Researcher: The target is mouse mitochondrial oligoribonuclease, with this sequence: VSEGSAAMAAGESMAQRMVWVDLEMTGLDIEKDQIIEMACLITDSDLNILAEGPNLIIKQPDELLDSMSDWCKEHHGKSGLTKAVKESTVTLQQAEYEFLSFVRQQTPPGLCPLAGNSVHADKKFLDKHMPQFMKHLHYRIIDVSTVKELCRRWYPEDYEFAPKKAASHRALDDISESIKELQFYRNNIFKKKTDEKKRKIIENGETEKPVS
The starting binder is: MLSKAEVIDRIVEKFERLAAANGPGEGIDKGEAREIYQENKDYLSKAEASKLMSLLYKAMEGEVSAEEIRAALAQ

Predicted starting complex, target first:
């Protein structure tokens, strides 16, 4: 096992990575509904994808699947997800182990935040159902919807050009769309840190190398 | 104690504010949908809560209007 060696070699730069997740669930009720699909991937601080983690379909009882809302039954039925859940042999506990193993290979313990769109909602489910996975992450989150809210308030014209969400409802595709949305905001409503630092240094009469 | 009409008003009003804030055709996102559901499920029968859940999923697709939500819940 090379986990310790990878962590030592990349410890400082690895602390800036982001752990992107998205979940599909049987419904919206935190008290009754369960995770049925989860995907995860890792980006660096510049939003380059560094590693694609598992995309697992998690076994749930037929009774739970039969009790889903009409929309969920129809949609997950049409996508094949309900059949895949019934046929899956992956338990929630096995899924947590696999996602934890993946993030341990990619990130130092306790330092990297969960990322996604409206990810505070996914975090509630993960805190409940995958506490060991969540223990590996930092308590802070990077929620693309927060940046969306700032863009809408401060840059409404730019907001109109933000990428539109596709109606895929599969976890990995949703992660990719969230990353593209955050890239849009970085490129259009944040000042480039190198240009801002360079300009400020020049105005103060000092010359220093820009930090990248 | 909230009447059924008052609960429907709360749901529709919050949906309208969120959808308008998100922009035309955007609907609401998963976190917003979960919040509306959790805030109101205890005022609804099991059948009504299940109907709300389906409507909120349609709203996440931009496939339902506030008027349609009101009409469906008022039934």
């Amino acid at each position: 096992v090379s986990e310790g060696s990878a962590a030592m070699a990349a410890g400082e730069s690895m602390a800036q990575r982001m752990v992107w997740v998205d979940l599909e669930m049987t419904g919206l009720d935190i008290e009754k509904d369960q995770i049925i699909e989860m995907a995860c991937l890792i980006t660096d601080s510049d939003l380059n994808i560094l590693a694609e983690g598992p995309n697992l379909i998690i076994k749930q009882p037929d009774e739970l699947l039969d009790s889903m809302s009409d929309w969920c039954k129809e949609h997950h039925g049409k996508s094949g997800l309900t059949k895949a859940v019934k046929e899956s042999t992956v338990t929630l506990q096995q899924a947590e182990y696999e996602f934890l193993s993946f993030v341990r290979q990619q990130t130092p313990p306790g330092l990297c935040p969960l990322a996604g769109n409206s990810v505070h909602a996914d975090k509630k489910f993960l805190d409940k159902h995958m506490p060991q996975f969540m223990k590996h992450l930092h308590y802070r989150i990077i929620d693309v919807s927060t940046v969306k809210e700032l863009c809408r308030r401060w840059y409404p014209e730019d907001y109109e050009f933000a990428p539109k969400k596709a109606a895929s409802h599969r976890a990995l595709d949703d992660i990719s769309e969230s990353i593209k949305e955050l890239q849009f905001y970085r490129n259009n409503i944040f000042k480039k840190k190198t240009d801002e630092k360079k300009r400020k240094i020049i105005e103060n009469g000092e010359t220093e190398k820009p930090v990248s | 104690m909230l009447s059924k009409a008052e609960v429907i008003d709360r749901i529709v009003e919050k949906f309208e504010r969120l959808a308008a804030a998100n922009g035309p055709g955007e609907g609401i996102d998963k976190g917003e949908a979960r919040e509306i559901y959790q805030e109101n499920k205890d005022y609804l029968s099991k059948a009504e809560a299940s109907k709300l859940m389906s409507l909120l999923y349609k709203a996440m697709e931009g496939e339902v209007s506030a008027e349609e939500i009101r009409a469906a819940l008022a039934q």

Modeller: All structures and effects on binding discussed here are computed predictions, not laboratory measurements.

Researcher: Would the Glu26Tyr variant hurt the binder's grip on the target?

Modeller: No, predicted binding holds steady. In a binder loop, Glu26 forms a salt bridge with target Lys164, whereas tyrosine rests against that lysine. Trading a charge pair for packing seems an even exchange, so the starting design remains the reference, the best so far, on which each variant is built.

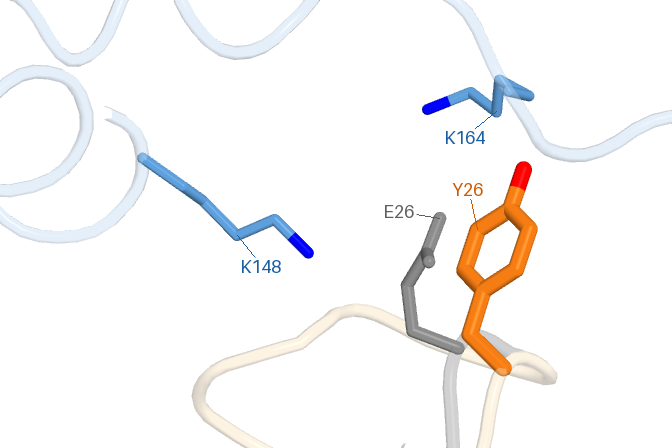
Glu26Tyr near target Lys148 and Lys164, with the old side chain gray, the new one orange and target residues blue. These views use one predicted model apiece and draw its polar contacts as dashes; the text counts only contacts that most of the models share.

Researcher: Does Arg34Trp make the binder stickier?

Modeller: No, it is modelled as about equally sticky, and is not kept. Arg34, in the binder's second helix, lies against target Leu28, Ala121 and Phe125. Tryptophan swaps Phe125 for Lys124 and hydrogen-bonds to the Leu28 backbone. Links to target Lys164 and His169 disappear elsewhere, perhaps offsetting any gain.

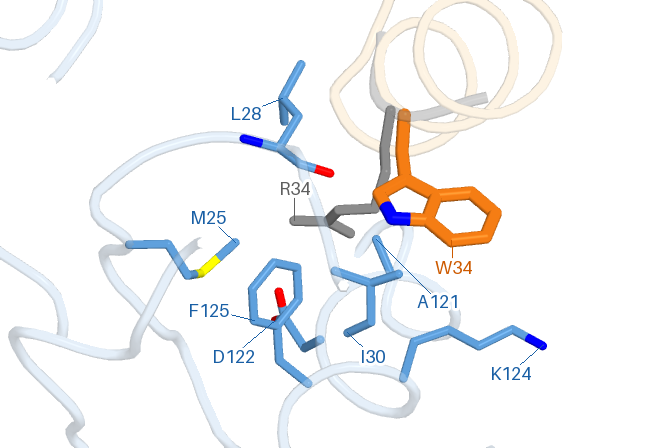
Arg34Trp among target Leu28, Ala121, Lys124 and Phe125.

Researcher: Could Asn22Trp cost the binder some grip?

Modeller: No, the computed grip stays as before. This first-helix position hydrogen-bonds to target Tyr159 through its backbone, and the bond survives the new side chain. Tryptophan adds packing with target Lys148, but salt bridges to target Lys164 and Glu31 are lost elsewhere. Asn22 stays.

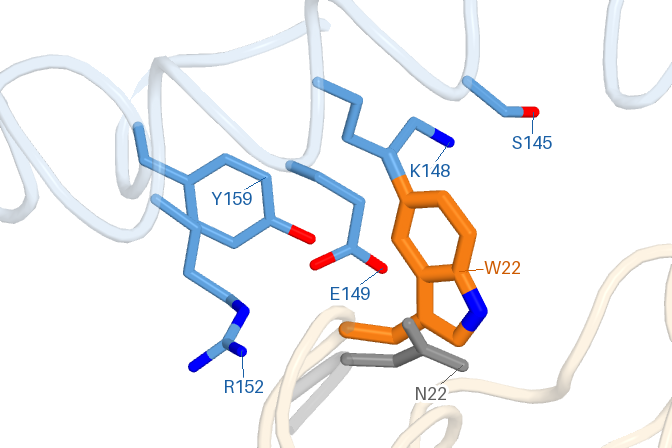
Asn22Trp beside target Lys148, Arg152 and Tyr159.

Researcher: Is the Glu61Tyr variant a poorer binder than the reference?

Modeller: No, it is predicted to be slightly better, and becomes the reference. Glu61, in the binder's third helix, touches target Trp71 and His169 and hydrogen-bonds to the histidine. Tyrosine preserves all this and also reaches target Ala167. Its ring probably offers a broader packing surface while still carrying a polar tip.

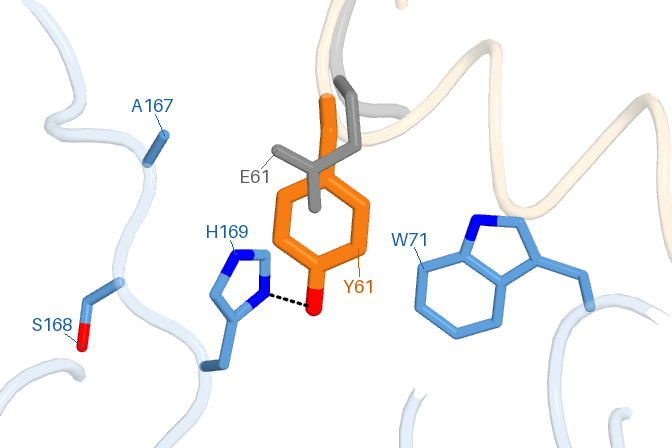
Glu61Tyr with target Trp71, Ala167 and His169.

Researcher: Tell me whether Ser54Asp leaves binding better or worse than the reference.

Modeller: Neither; predicted binding is about equal, so Ser54 stays. From the binder's third helix, both serine and aspartate hydrogen-bond to target Ser69 and the backbone of Asp70 and Trp71. Aspartate adds contact with Asp70 but brings like charges together, which may cancel the benefit.

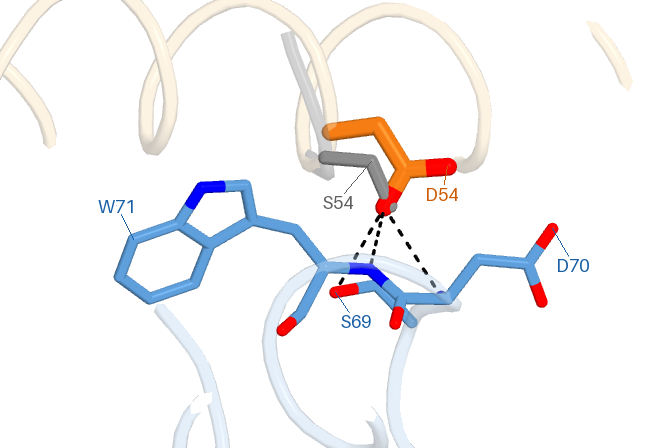
Ser54Asp beside target Ser69, Asp70 and Trp71.

Researcher: Lys58Asp: good idea or bad idea for binding?

Modeller: Bad idea; predicted binding drops, and Lys58 stays. This third-helix lysine leans on target Trp71. Aspartate still touches that ring and even hydrogen-bonds to it, but hydrogen bonds to target Asp29 and Ser69 vanish elsewhere. A short acid may suit an aromatic neighbour less than lysine's long, positively tipped chain does.

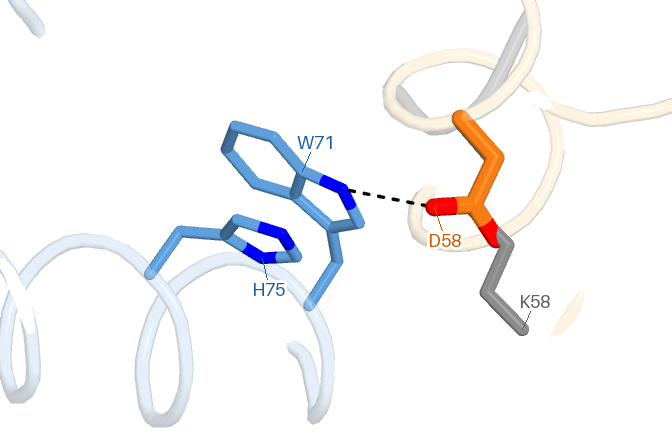
Lys58Asp near target Trp71 and His75.

Researcher: Would Tyr57Trp hurt the binder's grip?

Modeller: Yes, it is expected to weaken binding greatly. Tyr57, in the binder's third helix, nestles against target Gly27, Leu28, Trp71 and Cys72. With tryptophan, the binder cannot be placed reliably, so there are no new contacts to interpret. The larger ring may simply not fit. Tyr57 stays.

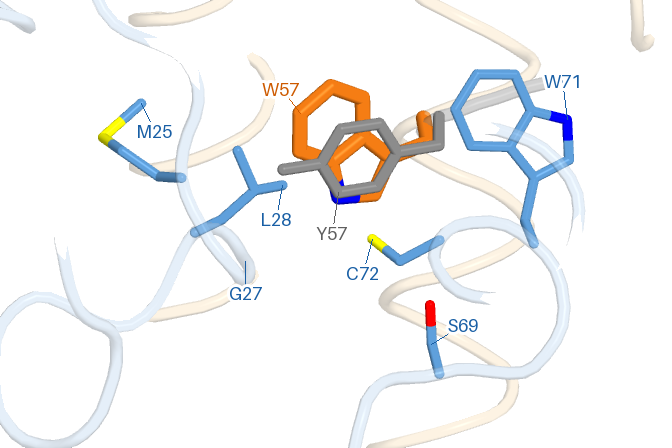
Tyr57Trp with target Gly27, Leu28, Trp71 and Cys72.

Researcher: Does Lys41His make the binder stickier?

Modeller: No, it is about equally sticky in the prediction, and is not carried forward. Lys41, in the binder's second helix, forms salt bridges with target Asp29 and Glu31, while histidine only grazes that aspartate. Either those bridges contribute little, or a new one between binder Glu35 and target Lys124 compensates.

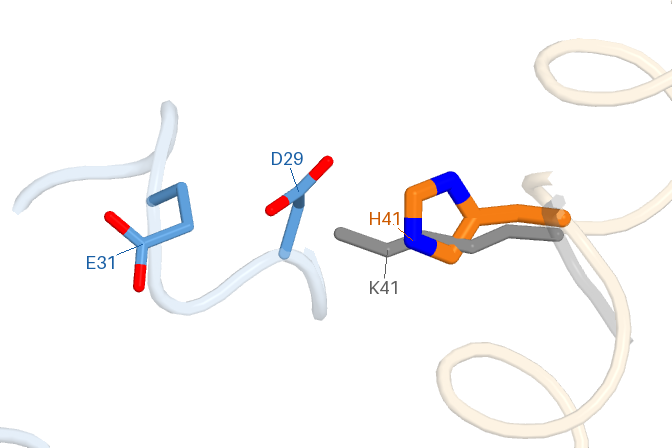
Lys41His beside target Asp29 and Glu31.

Researcher: Could Arg34Phe cost the binder some of its grip?

Modeller: No, the predicted grip tightens, and Phe34 joins Tyr61 in the reference. The arginine here contacts target Ala121 and Phe125, with a hydrogen bond to the Ala121 backbone. Phenylalanine gives up that bond but spreads across target Leu28, Ile30, Ala121, Lys124 and Phe125. This largely nonpolar patch seems to suit a compact hydrophobic ring, since the bulkier tryptophan brings no gain.

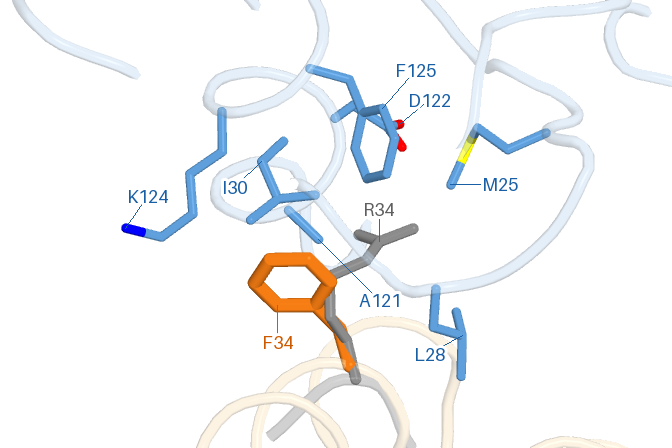
Arg34Phe among target Leu28, Ile30, Ala121, Lys124 and Phe125.

Researcher: Is the variant with Asp29Trp and Met53Leu a poorer binder than the reference?

Modeller: Yes, far poorer by prediction, and both mutations are dropped. In the reference, the binder's loop residue Asp29 hydrogen-bonds to target Ser118, and its third-helix Met53 lies along target Gly27, Leu28, Asp29 and Ser69. The variant yields no trustworthy bound arrangement. A bulky ring replacing a small polar group could be disruptive, but the blame cannot be assigned to either mutation.

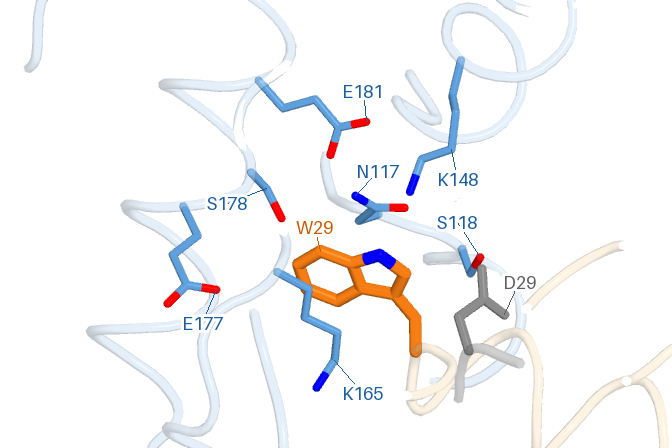
Asp29Trp near target Asn117, Ser118 and Lys148.

Researcher: Tell me whether Ser54Tyr leaves binding better or worse.

Modeller: Far worse, as modelled, so Ser54 stays. Tyrosine packs against target Trp71 and Glu74 and hydrogen-bonds to the latter, but forfeits serine's bonds to target Ser69 and the Asp70 and Trp71 backbone. Binder Phe34 also loses touch with target Ile30 and Phe125. Since aspartate keeps those bonds and is tolerated, this site probably needs a small polar side chain.

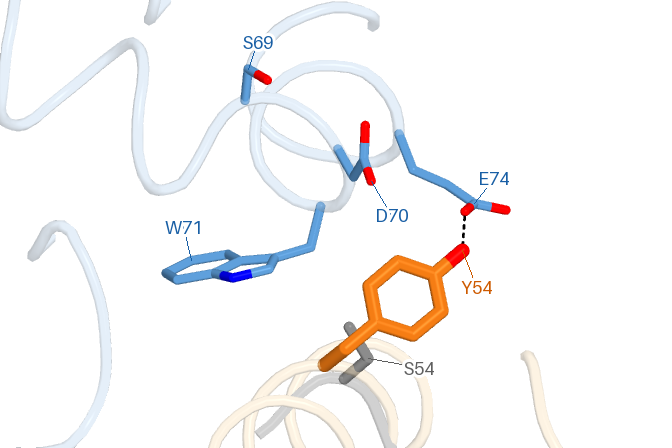
Ser54Tyr with target Ser69, Asp70, Trp71 and Glu74.

Researcher: And Tyr57Met, good idea or bad?

Modeller: Bad idea; computed binding falls steeply, and the reference stands. Methionine still reaches target Leu28, Trp71 and Cys72 but loses Gly27, and binder Ser54 loses its bond to target Ser69. These modest changes hardly explain so large a drop. With tryptophan also faring badly, tyrosine's particular size and shape appear to matter.

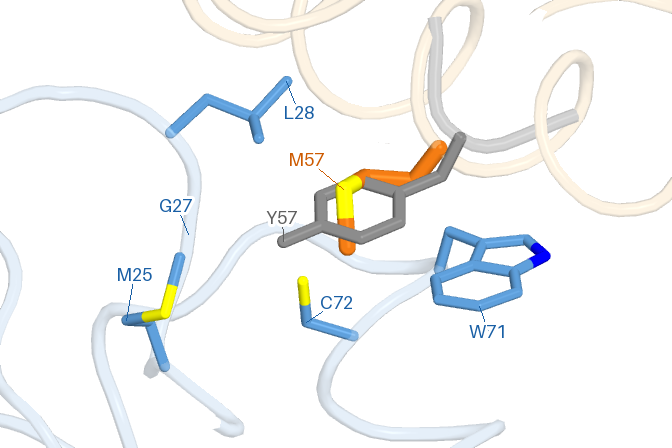
Tyr57Met among target Gly27, Leu28, Trp71 and Cys72.

Researcher: Would Ala33Val together with Met53Val hurt the grip?

Modeller: No, the pair is predicted to improve it slightly, and both enter the reference. In the binder's second helix, Ala33 only brushes target Leu28, whereas valine packs against it. Binder Val53 keeps methionine's contacts with target Leu28 and Ser69 but gives up Gly27 and Asp29. The valines may fit more snugly around that leucine, though this variant cannot separate their contributions.

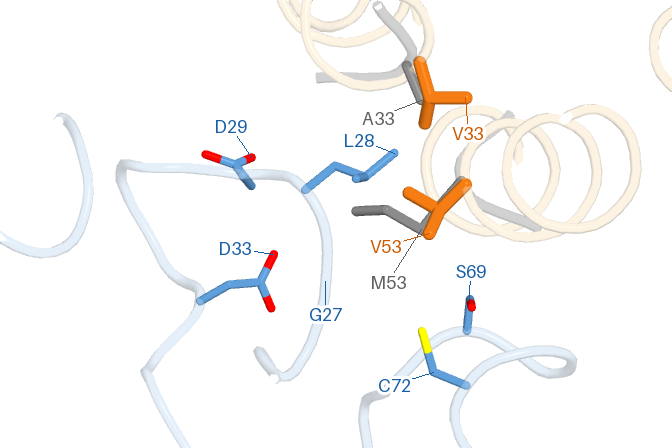
Met53Val and Ala33Val with target Gly27, Leu28, Asp29 and Ser69.

Researcher: Does reverting one of them, Val53Met, make the binder stickier?

Modeller: No, it is predicted to be less sticky, so Val53 stays. Methionine regains target Gly27 alongside Leu28 and Ser69, but links to target Lys164 and Ser118 are lost elsewhere. This isolates binder position 53: with Val33 present, valine is favored even though methionine touches more of the target, possibly because it is more compact and less flexible.

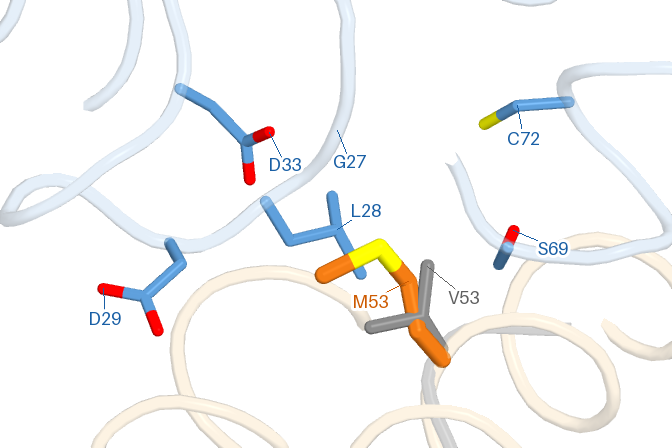
Val53Met beside target Gly27, Leu28 and Ser69.

Researcher: Could Gln38Met plus Ser54Asp cost some grip?

Modeller: No, the modelled grip stays as before, and neither is kept. Gln38, in the binder's second helix, only skims target Leu28, Asp29 and Ile30, while methionine settles against the last two. Binder Asp54 again preserves serine's hydrogen bonds while sitting near the negative charge of target Asp70. The added packing brings no net predicted gain.

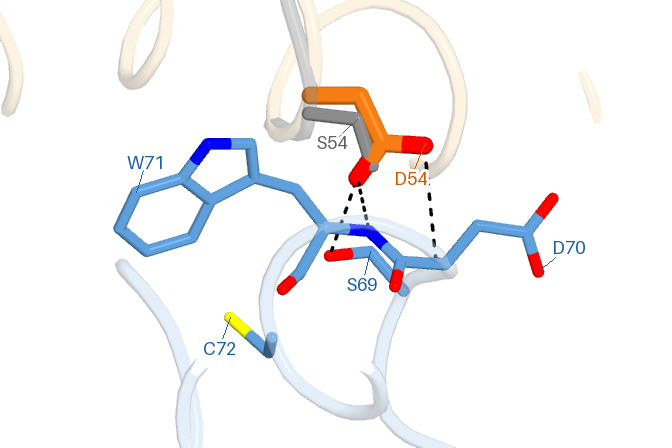
Ser54Asp with target Ser69, Asp70, Trp71 and Cys72.

Researcher: Is the variant with Gln38Met alone a poorer binder than the reference?

Modeller: No, it is computed to be equivalent, so Gln38 stays. Methionine replaces glutamine's glancing contacts with packing against target Ile30, while binder Phe34 trades target Lys124 for Met25. This suggests that the previous pair is not hiding a gain from methionine behind a penalty from aspartate.

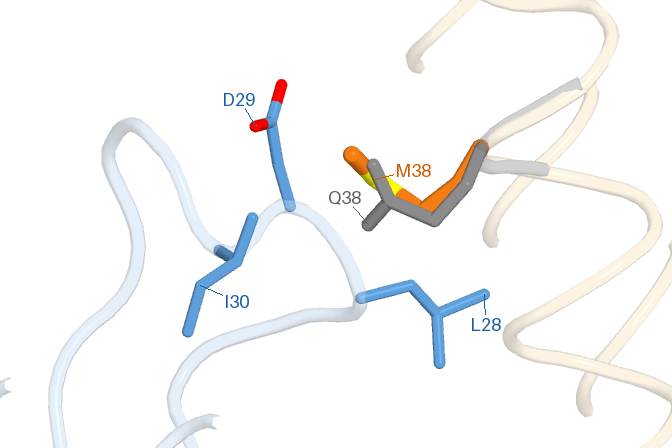
Gln38Met near target Leu28, Asp29 and Ile30.

Researcher: Tell me whether Tyr61Arg leaves binding better or worse.

Modeller: Worse, by prediction, and Tyr61 stays. Both side chains rest on target Trp71, so the local contacts alone do not explain it. Elsewhere, binder Gly31, Phe34 and Lys41 lose contacts with target Ser118, Leu28 and Asp29, respectively. Tyrosine outdoes both glutamate and arginine here, which suggests that a neutral ring suits this spot better than either charge.

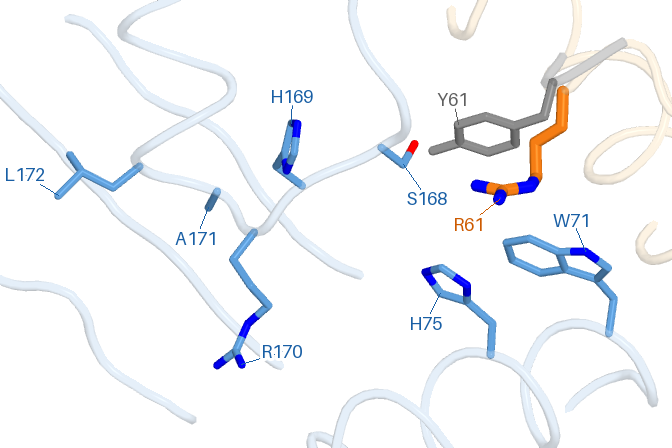
Tyr61Arg near target Trp71, His169 and Arg170.

Researcher: Gly31Ser with Ser54Asp: good idea or bad idea?

Modeller: Neither, really. Predicted binding holds steady, and the reference is unchanged. Gly31, in the binder's second helix, bonds through its backbone to target Ser118. Serine packs against Ser118 and hydrogen-bonds to the target backbone there and at His120 and Ala121. Binder Asp54 keeps the usual bonds, again close to target Asp70. New hydrogen bonds often do little more than replace bonds to water, which may apply here.

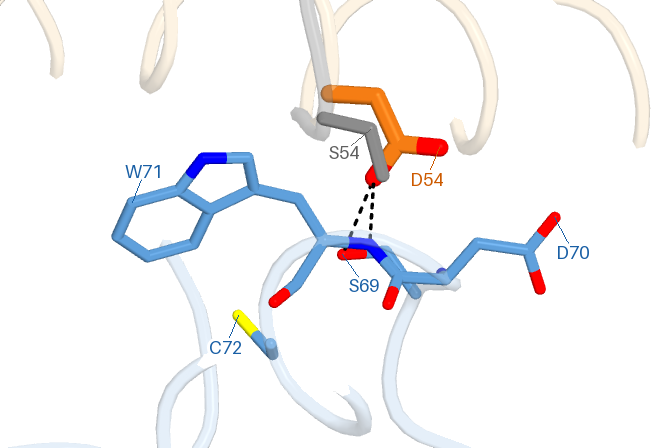
Ser54Asp alongside target Ser69, Asp70, Trp71 and Cys72.

Researcher: Would Ser50Tyr with Lys58Tyr hurt the binder's grip?

Modeller: Yes, predicted binding weakens severely, and neither is kept. In the reference, binder Ser50 scarcely reaches target Ser69, and binder Lys58 lies against target Trp71. With both tyrosines, no dependable model of the complex emerges. The rings may crowd this stretch of the target, but either or both could be responsible.

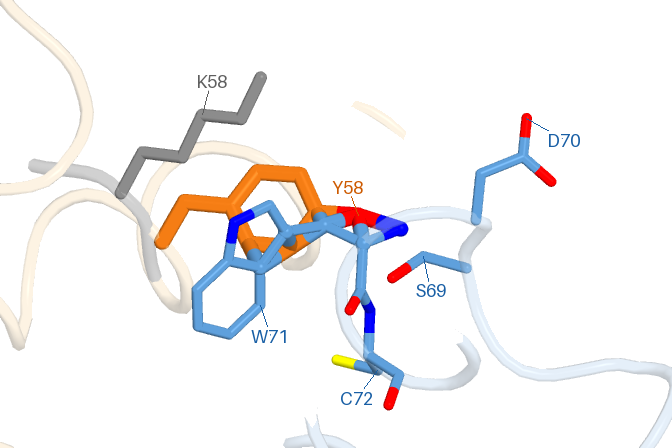
Lys58Tyr with target Ser69, Asp70, Trp71 and Cys72.

Researcher: Which design is best overall?

Modeller: The one carrying Ala33Val, Arg34Phe, Met53Val and Glu61Tyr. It is predicted to bind far better than the start, although confidence in its interface is only moderate. Its sequence is: MLSKAEVIDRIVEKFERLAAANGPGEGIDKGEVFEIYQENKDYLSKAEASKLVSLLYKAMYGEVSAEEIRAALAQ

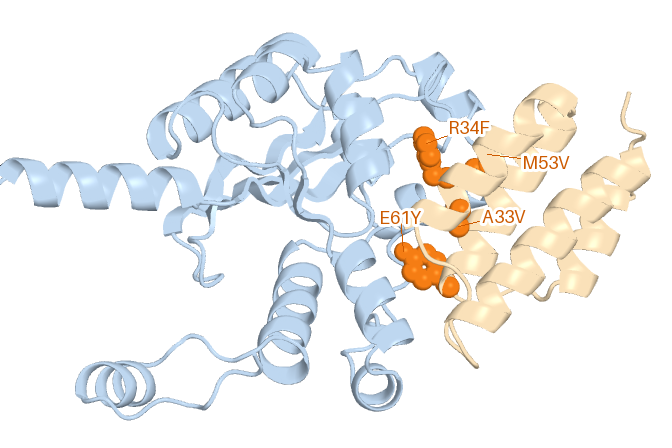
The whole final complex, with the target pale blue, the binder pale orange and side chains that differ from the start as orange spheres.

Researcher: What does this target want from a binder?

Modeller: The predictions favor well-fitted packing around target Leu28 and Trp71. Binder Val33, Phe34, Tyr37, Val53, Leu56 and Tyr57 surround the leucine, while binder Ser54, Tyr57, Lys58 and Tyr61 meet the tryptophan. On the binder, they strongly favor tyrosine at 57 and a small hydrogen-bonding side chain at 54, either serine or aspartate. They also prefer phenylalanine at 34 for the patch around target Ala121 and Phe125, valine at 53 alongside Val33, and tyrosine at 61.

They argue against tryptophan or methionine at 57, tyrosine at 54, aspartate at 58 and arginine at 61, and against the pairs Asp29Trp with Met53Leu and Ser50Tyr with Lys58Tyr. The mutations at binder positions 22, 26, 31, 38 and 41 alter contacts with little predicted effect, so the shape of the central side chains appears to matter more than extra contacts around them.